The target was a phosphotransferase from Pseudomonadota.

Target sequence: MNTQTIPFSGLTPDTILAAVDSVGLLSDGRLLALNSYENRVYQVGIENAAPIIVKFYRPERWSDAAILEEHAFLAELADSELPITPALSFDGHTLFYCAGFRFALFPKQKWTRTRNSRLRNL

Starting minibinder sequence: MSIEELKNKGNVHKMVLQNALLIEDPELFEEFVEDLLELFKDAVKSVDEEDKKEAEKVLKEFEEHMEEIKKIYKKFMEEKKQ

All structures and effects on binding described here were computed predictions, not measurements.

## Step 1: L21Y, E31T, D35R

The variant carrying L21Y, E31T and D35R was compared with its parent, the starting design, and its predicted binding was worse. On binder helix 1, L21 had rested against target S36 and Y37 and made a backbone hydrogen bond to target N35. Tyrosine kept those neighbours but lost the bond. On helix 2, T31 gave up a salt bridge to target R113, while R35 settled against target L82. Either lost interaction could have mattered, and the parent was kept.

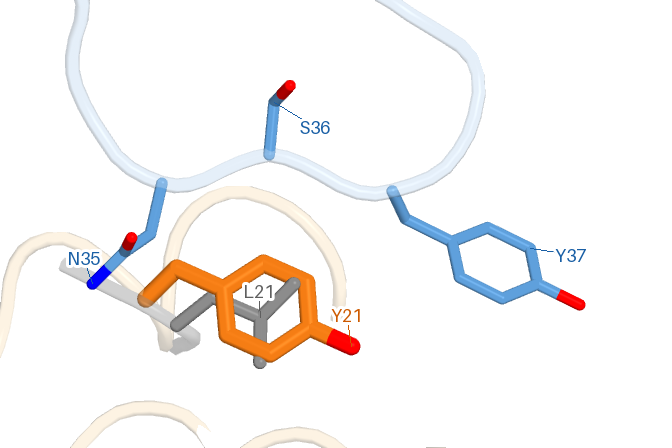
L21Y beside target N35, S36 and Y37, with the old side chain gray, the new one orange and target residues blue. The close-ups each come from a single predicted structure, whose polar contacts are dashed; the text counts only contacts that most of the models share.

## Step 2: E27W, L28W, E31D

Per the model, E27W, L28W and E31D together probably did not alter affinity. Binder L28 had nestled among target P83, W111, T112 and R113; tryptophan kept only P83 and added R120. D31 lost the salt bridge, and position 27 made no lasting contact before or after. The extra aromatic bulk brought no evident benefit, so the parent stayed.

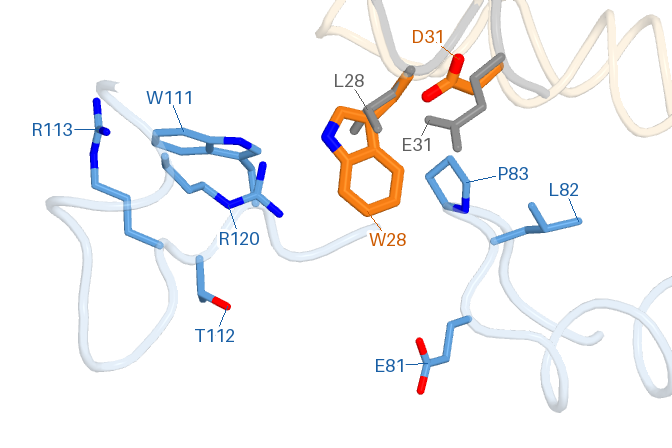
L28W and E31D near target P83, W111, T112, R113 and R120.

## Step 3: E31D

When it came to E31D alone, predicted binding stayed about where it was. Aspartate keeps glutamate's charge but is one carbon shorter, and it only grazed target R113. The salt bridge therefore seemed to contribute little, making it a less likely cause of the decline in step 1. The substitution was not kept.

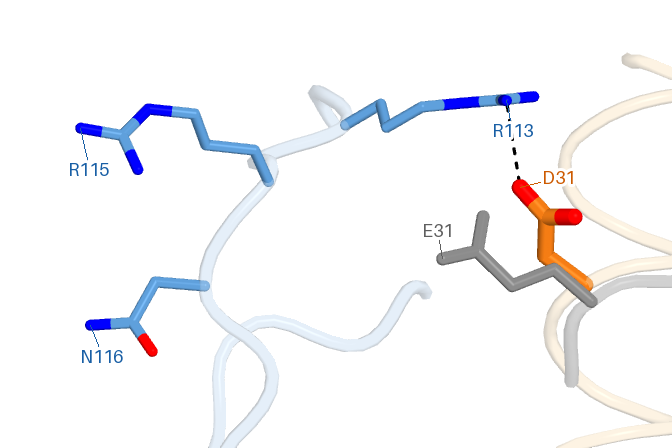
E31D with target R113, R115 and N116.

## Step 4: M15F, L39F, F76L

Set against the parent, the M15F, L39F and F76L variant was predicted to bind worse. Binder M15, on helix 1, had lain across target W62, A66 and E70, and phenylalanine lost A66. A rigid ring may have followed this surface less well than flexible methionine, though that was not tested alone. Binder F39 reached target L77, and L76 still met target N35. All three were dropped.

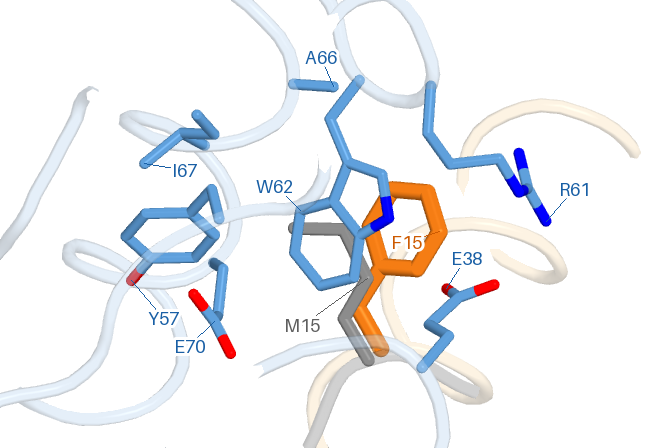
M15F among target W62, A66, I67 and E70.

## Step 5: V12T, I23A, E61D

According to the model, V12T, I23A and E61D probably boosted affinity, and this variant became the parent. On helix 1, T12 kept valine's contact with target F73 but no longer leaned on target E69. Threonine is shaped like valine but carries a hydroxyl, which may have suited this partly polar site. In the binder's loop, A23 still touched target W111, now joined by binder F32. Position 61 made no stable contact. These small changes did not reveal which substitution helped.

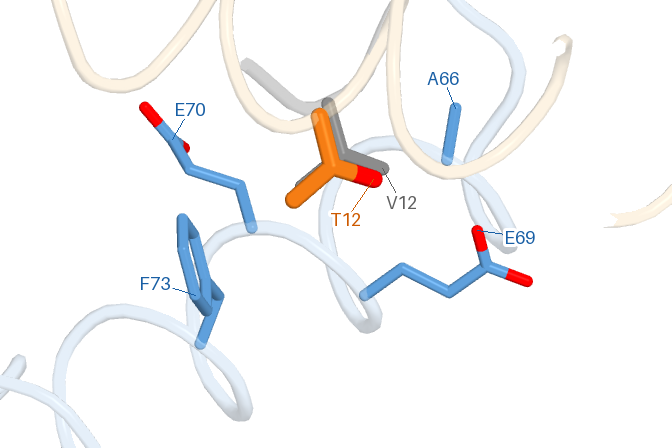
V12T beside target E69, E70 and F73.

## Step 6: L21M, E31L, F76N

With L21M, E31L and F76N, modelled binding got worse, and the parent stood. Binder M21 retained target S36 but lost target Y37 and the backbone bond to N35. E31, paired in this parent with target R118, became a leucine that could touch the arginine but not balance its charge. On helix 3, N76 gained a hydrogen bond to target N35, which was apparently not enough to compensate.

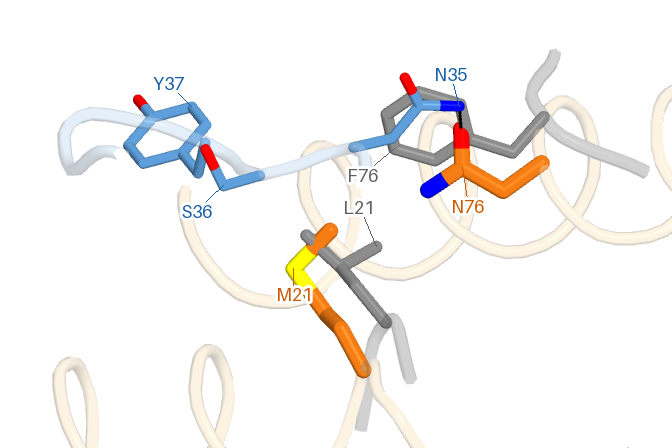
L21M and F76N around target N35, S36 and Y37.

## Step 7: E24P

The E24P variant was weighed against the parent, and its predicted binding was better. Glutamate at this loop position had no regular partner, whereas proline lay against target W111. Binder E31 also gained hydrogen bonds to target T114. Proline sits well on aromatic rings and restricts the backbone, so both packing and a stiffer loop may have helped. As the only substitution, E24P earned the credit and was carried forward.

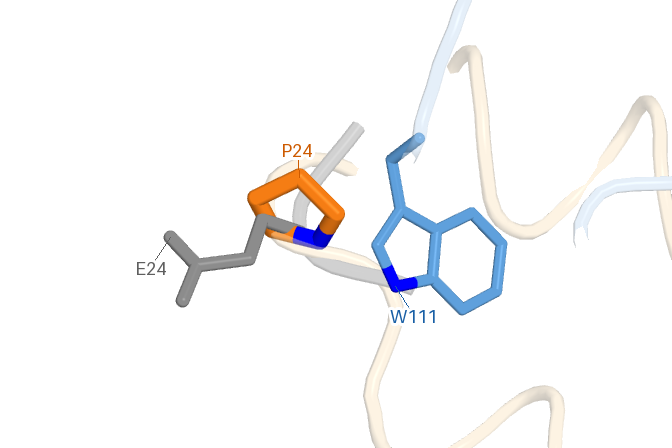
E24P beside target W111.

## Step 8: N19H

Per the model, N19H probably lowered affinity. Binder N19, on helix 1, had only skimmed the target. Histidine hydrogen-bonded to target K55 and T85 and pressed against target L74, I84 and F106, while binder E31 lost its bonds to target T114. The richer local contacts did not explain the decline, a reminder that more contacts need not mean a better design. The parent was retained.

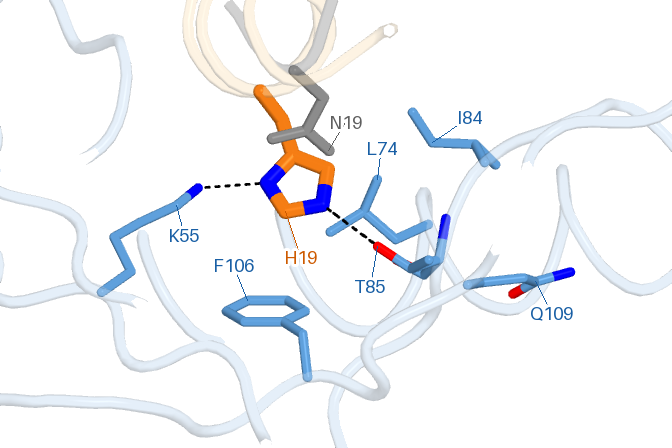
N19H among target K55, L74, I84, T85 and F106.

## Step 9: L22A, P24A, F32Y

As for L22A, P24A and F32Y, predicted binding got far worse, and none was kept. Binder A24 lost proline's contact with target W111, undoing the gain of step 7. On helix 2, Y32 held target P83 and I84 but lost L82 and W111, perhaps because its hydroxyl suited that greasy patch poorly. A22 kept leucine's partners, target L34 and W111, with less surface to offer. All three could have contributed.

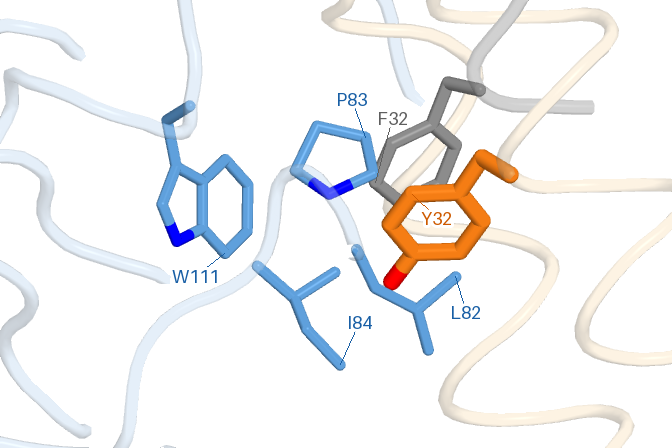
F32Y near target L82, P83, I84 and W111.

## Step 10: N19H, A23I, F76Q

The N19H, A23I and F76Q variant was predicted to bind better than the parent, and replaced it. Binder H19 again bonded to target K55 and T85 amid L74, I84 and F106, and now also reached the T85 backbone. The restored I23 touched target I84, where alanine had touched W111. Q76 kept the contact with target N35.

Since N19H alone had been unfavorable, its value apparently depended on its companions, or they outweighed its cost. Isoleucine may have helped seat the histidine, but its effect was not separated from that of F76Q.

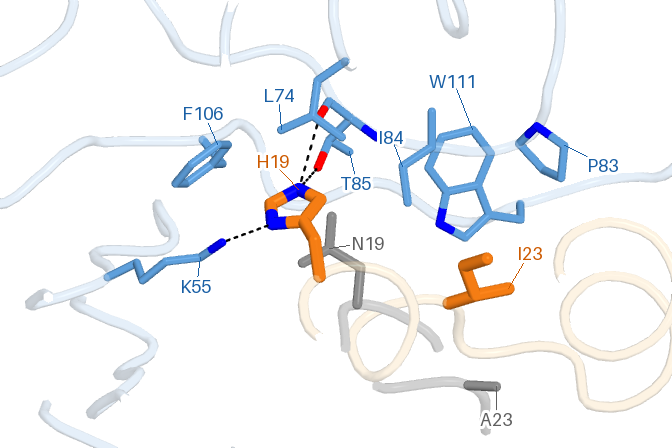
N19H and A23I with target K55, I84, T85, F106 and W111.

## Step 11: N8R, H13Y, H65F

By the model's estimate, N8R, H13Y and H65F probably left affinity unchanged. Binder R8 made a new salt bridge to target E69, while Y13 and F65 preserved the histidines' contacts with target F73 and Y37, respectively. One ring seemed to serve about as well as another, and the added charge pair brought no net gain. The parent remained.

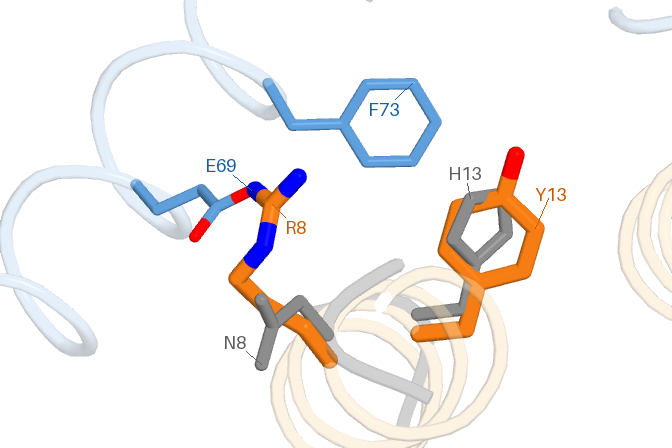
H13Y and N8R beside target F73 and E69.

## Step 12: H19F, F32I, D35E

When it came to H19F, F32I and D35E, computed binding got worse. Binder F19 fitted against target V41, I53, K55 and F106, but lacked the ring nitrogens to hydrogen-bond with K55 and T85. The smaller I32 lost target L77 and L82, and E35 traded a salt bridge with target R120 for contact with L82. Lost polar bonds and thinner packing were both plausible causes, and the variant was discarded.

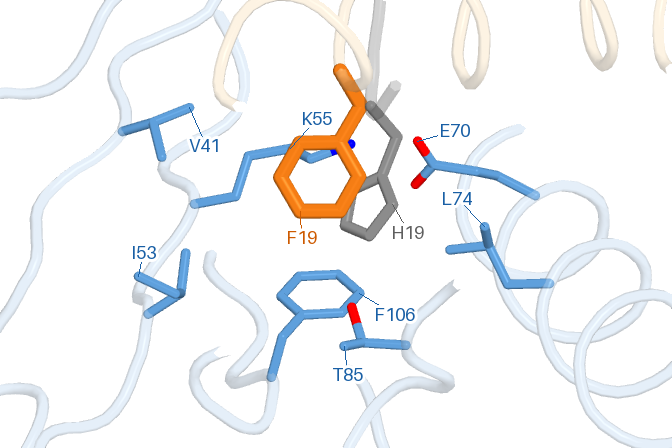
H19F among target V41, I53, K55, T85 and F106.

## Step 13: L21V, E27Q, L39V

Compared with the parent, the L21V, E27Q and L39V variant had equivalent predicted binding and was not adopted. Binder V21 withdrew from target S36 and only brushed N35. Position 27 stayed unengaged, and position 39 remained marginal. L21 had already lost its backbone bond in step 10, so there may have been little left to lose there.

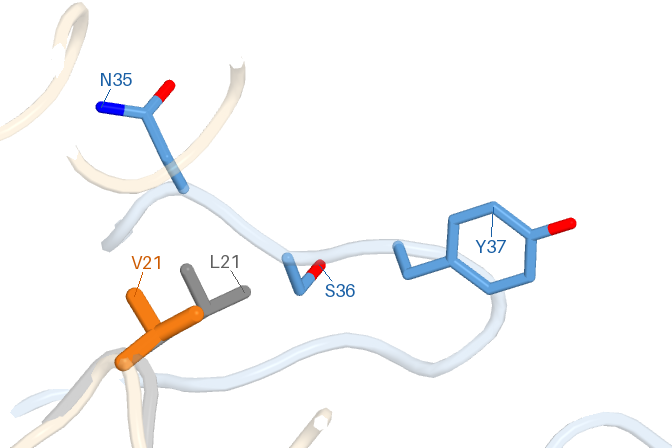
L21V near target N35, S36 and Y37.

## Step 14: H13Y

Per the model, H13Y by itself probably did not alter affinity. Both rings rested on target F73 from binder helix 1, and small rearrangements elsewhere had no net effect. This supported the suggestion from step 11 that either residue would do, and histidine stayed.

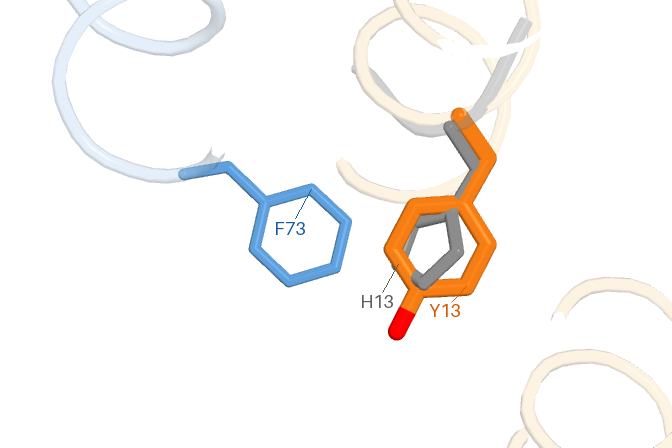
H13Y beside target F73.

## Step 15: V16W, F32M, I72K

With V16W, F32M and I72K, predicted binding weakened. Binder V16 had fitted against target F73 and L74, whereas tryptophan lay over E69, E70 and F73. M32 left the target's L77, L82, P83 and I84 patch for L119. The whole binder shifted, and its T12 and H13 lost target F73, possibly because tryptophan was too bulky. A new hydrogen bond from K72 to the target S36 backbone did not rescue the variant, which was set aside.

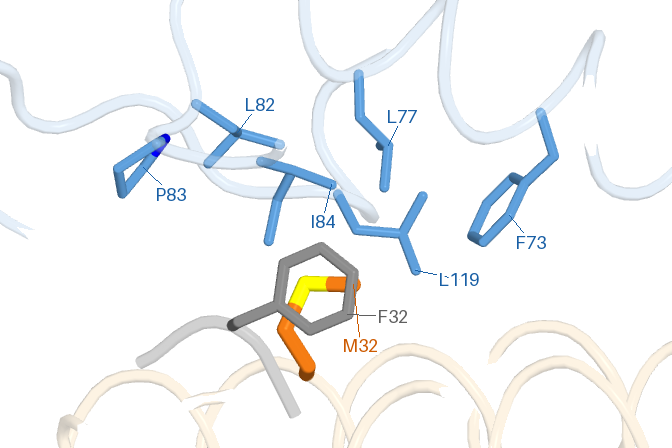
F32M with target L77, L82, P83, I84 and L119.

## Step 16: E27Q

The E27Q variant was judged equivalent to the parent in predicted binding. Neither side chain at this helix 2 position held on to the target, so the charge appeared unimportant. The parent was unchanged.

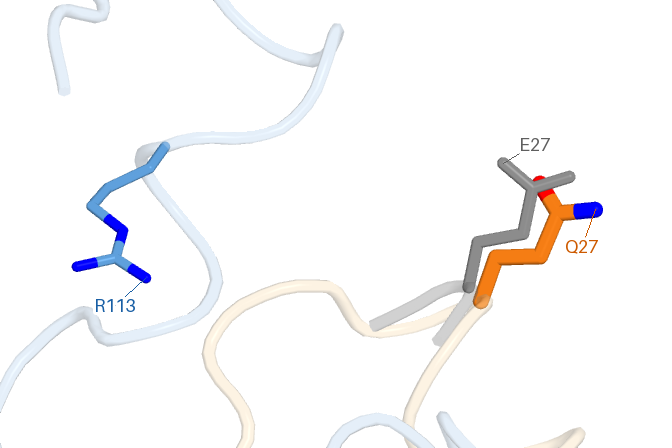
E27Q and target R113.

## Step 17: E31D

The model suggested that E31D, tried on this later parent, probably left affinity as it was. Binder E31 had hydrogen-bonded to target S117, and the shorter aspartate found no steady partner. As in step 3, the polar contact seemed dispensable, and glutamate stayed.

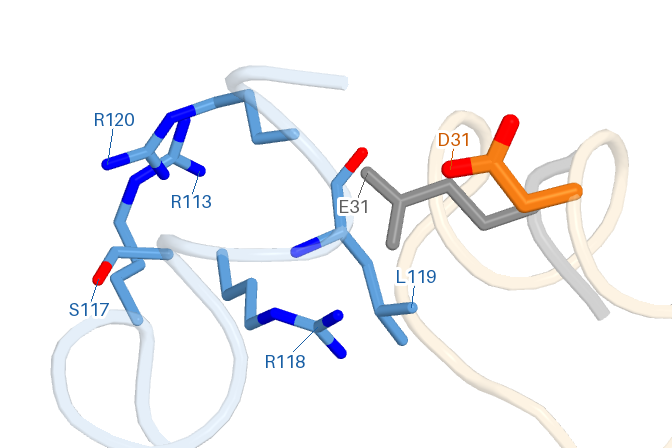
E31D near target R113, S117, R118 and R120.

## Step 18: Q18Y, H19D, D35I

As for Q18Y, H19D and D35I, modelled binding got far worse, and the parent was kept. Binder D19 formed a salt bridge with target K55, but lost histidine's bonds to T85 and its hydrophobic contacts, and sat near the negative charge of target E70. Y18 lost glutamine's hydrogen bond to target E38, and I35 lost the salt bridge to target R120. Repulsion at position 19 probably contributed, though it was not isolated.

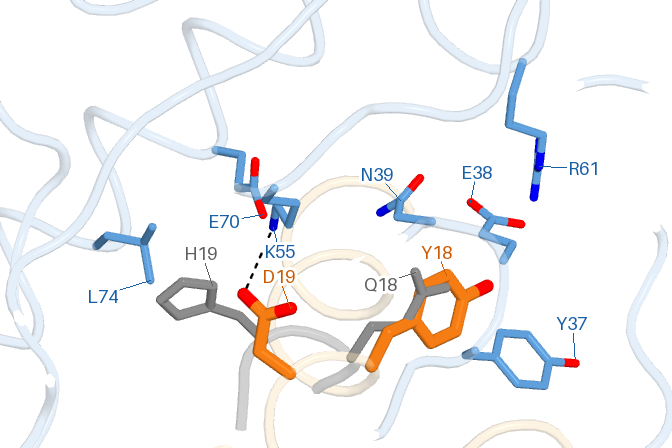
H19D and Q18Y among target Y37, E38, K55, E70 and L74.

## The final design

The best design came from step 10 and was predicted to bind far better than the start. It carried V12T, N19H, E24P, E61D and F76Q, with position 23 back at isoleucine.

Final sequence: MSIEELKNKGNTHKMVLQHALLIPDPELFEEFVEDLLELFKDAVKSVDEEDKKEAEKVLKDFEEHMEEIKKIYKKQMEEKKQ

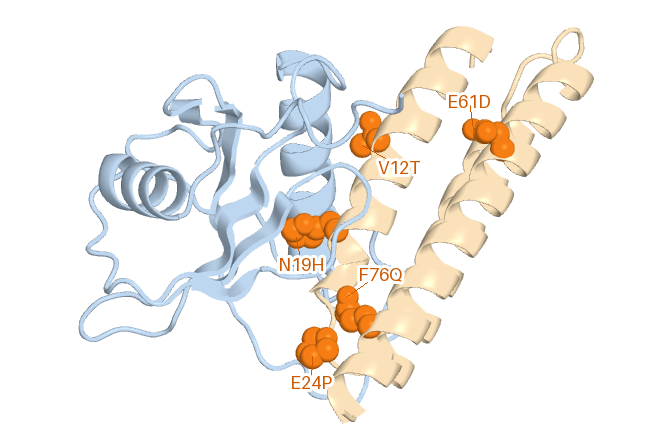
The final complex, with the target pale blue, the binder pale orange and side chains that differ from the start as orange spheres.

The predictions favored hydrophobic packing of modest size along binder helix 1: flexible M15 by target W62, compact V16 on target F73 and L74, and either histidine or tyrosine at 13. Polar groups accompanied these, with T12 bonding to target E69 and Q18 to target E38. At 19, histidine combined packing with bonds to target K55 and T85, but was favored only alongside I23 and Q76.

Proline at loop position 24 was the only substitution predicted to help on its own. On helix 2, L28 and F32 covered the hydrophobic surface around target P83, while helix 3 surrounded target Y37 with H65, E68, I69 and I72. Positions 27 and 31 tolerated conservative changes.

The predictions disfavored variants with large rings at 15 or 16, phenylalanine or aspartate at 19, alanines at 22 and 24, or any tested replacement of F32, although each of these came with other substitutions.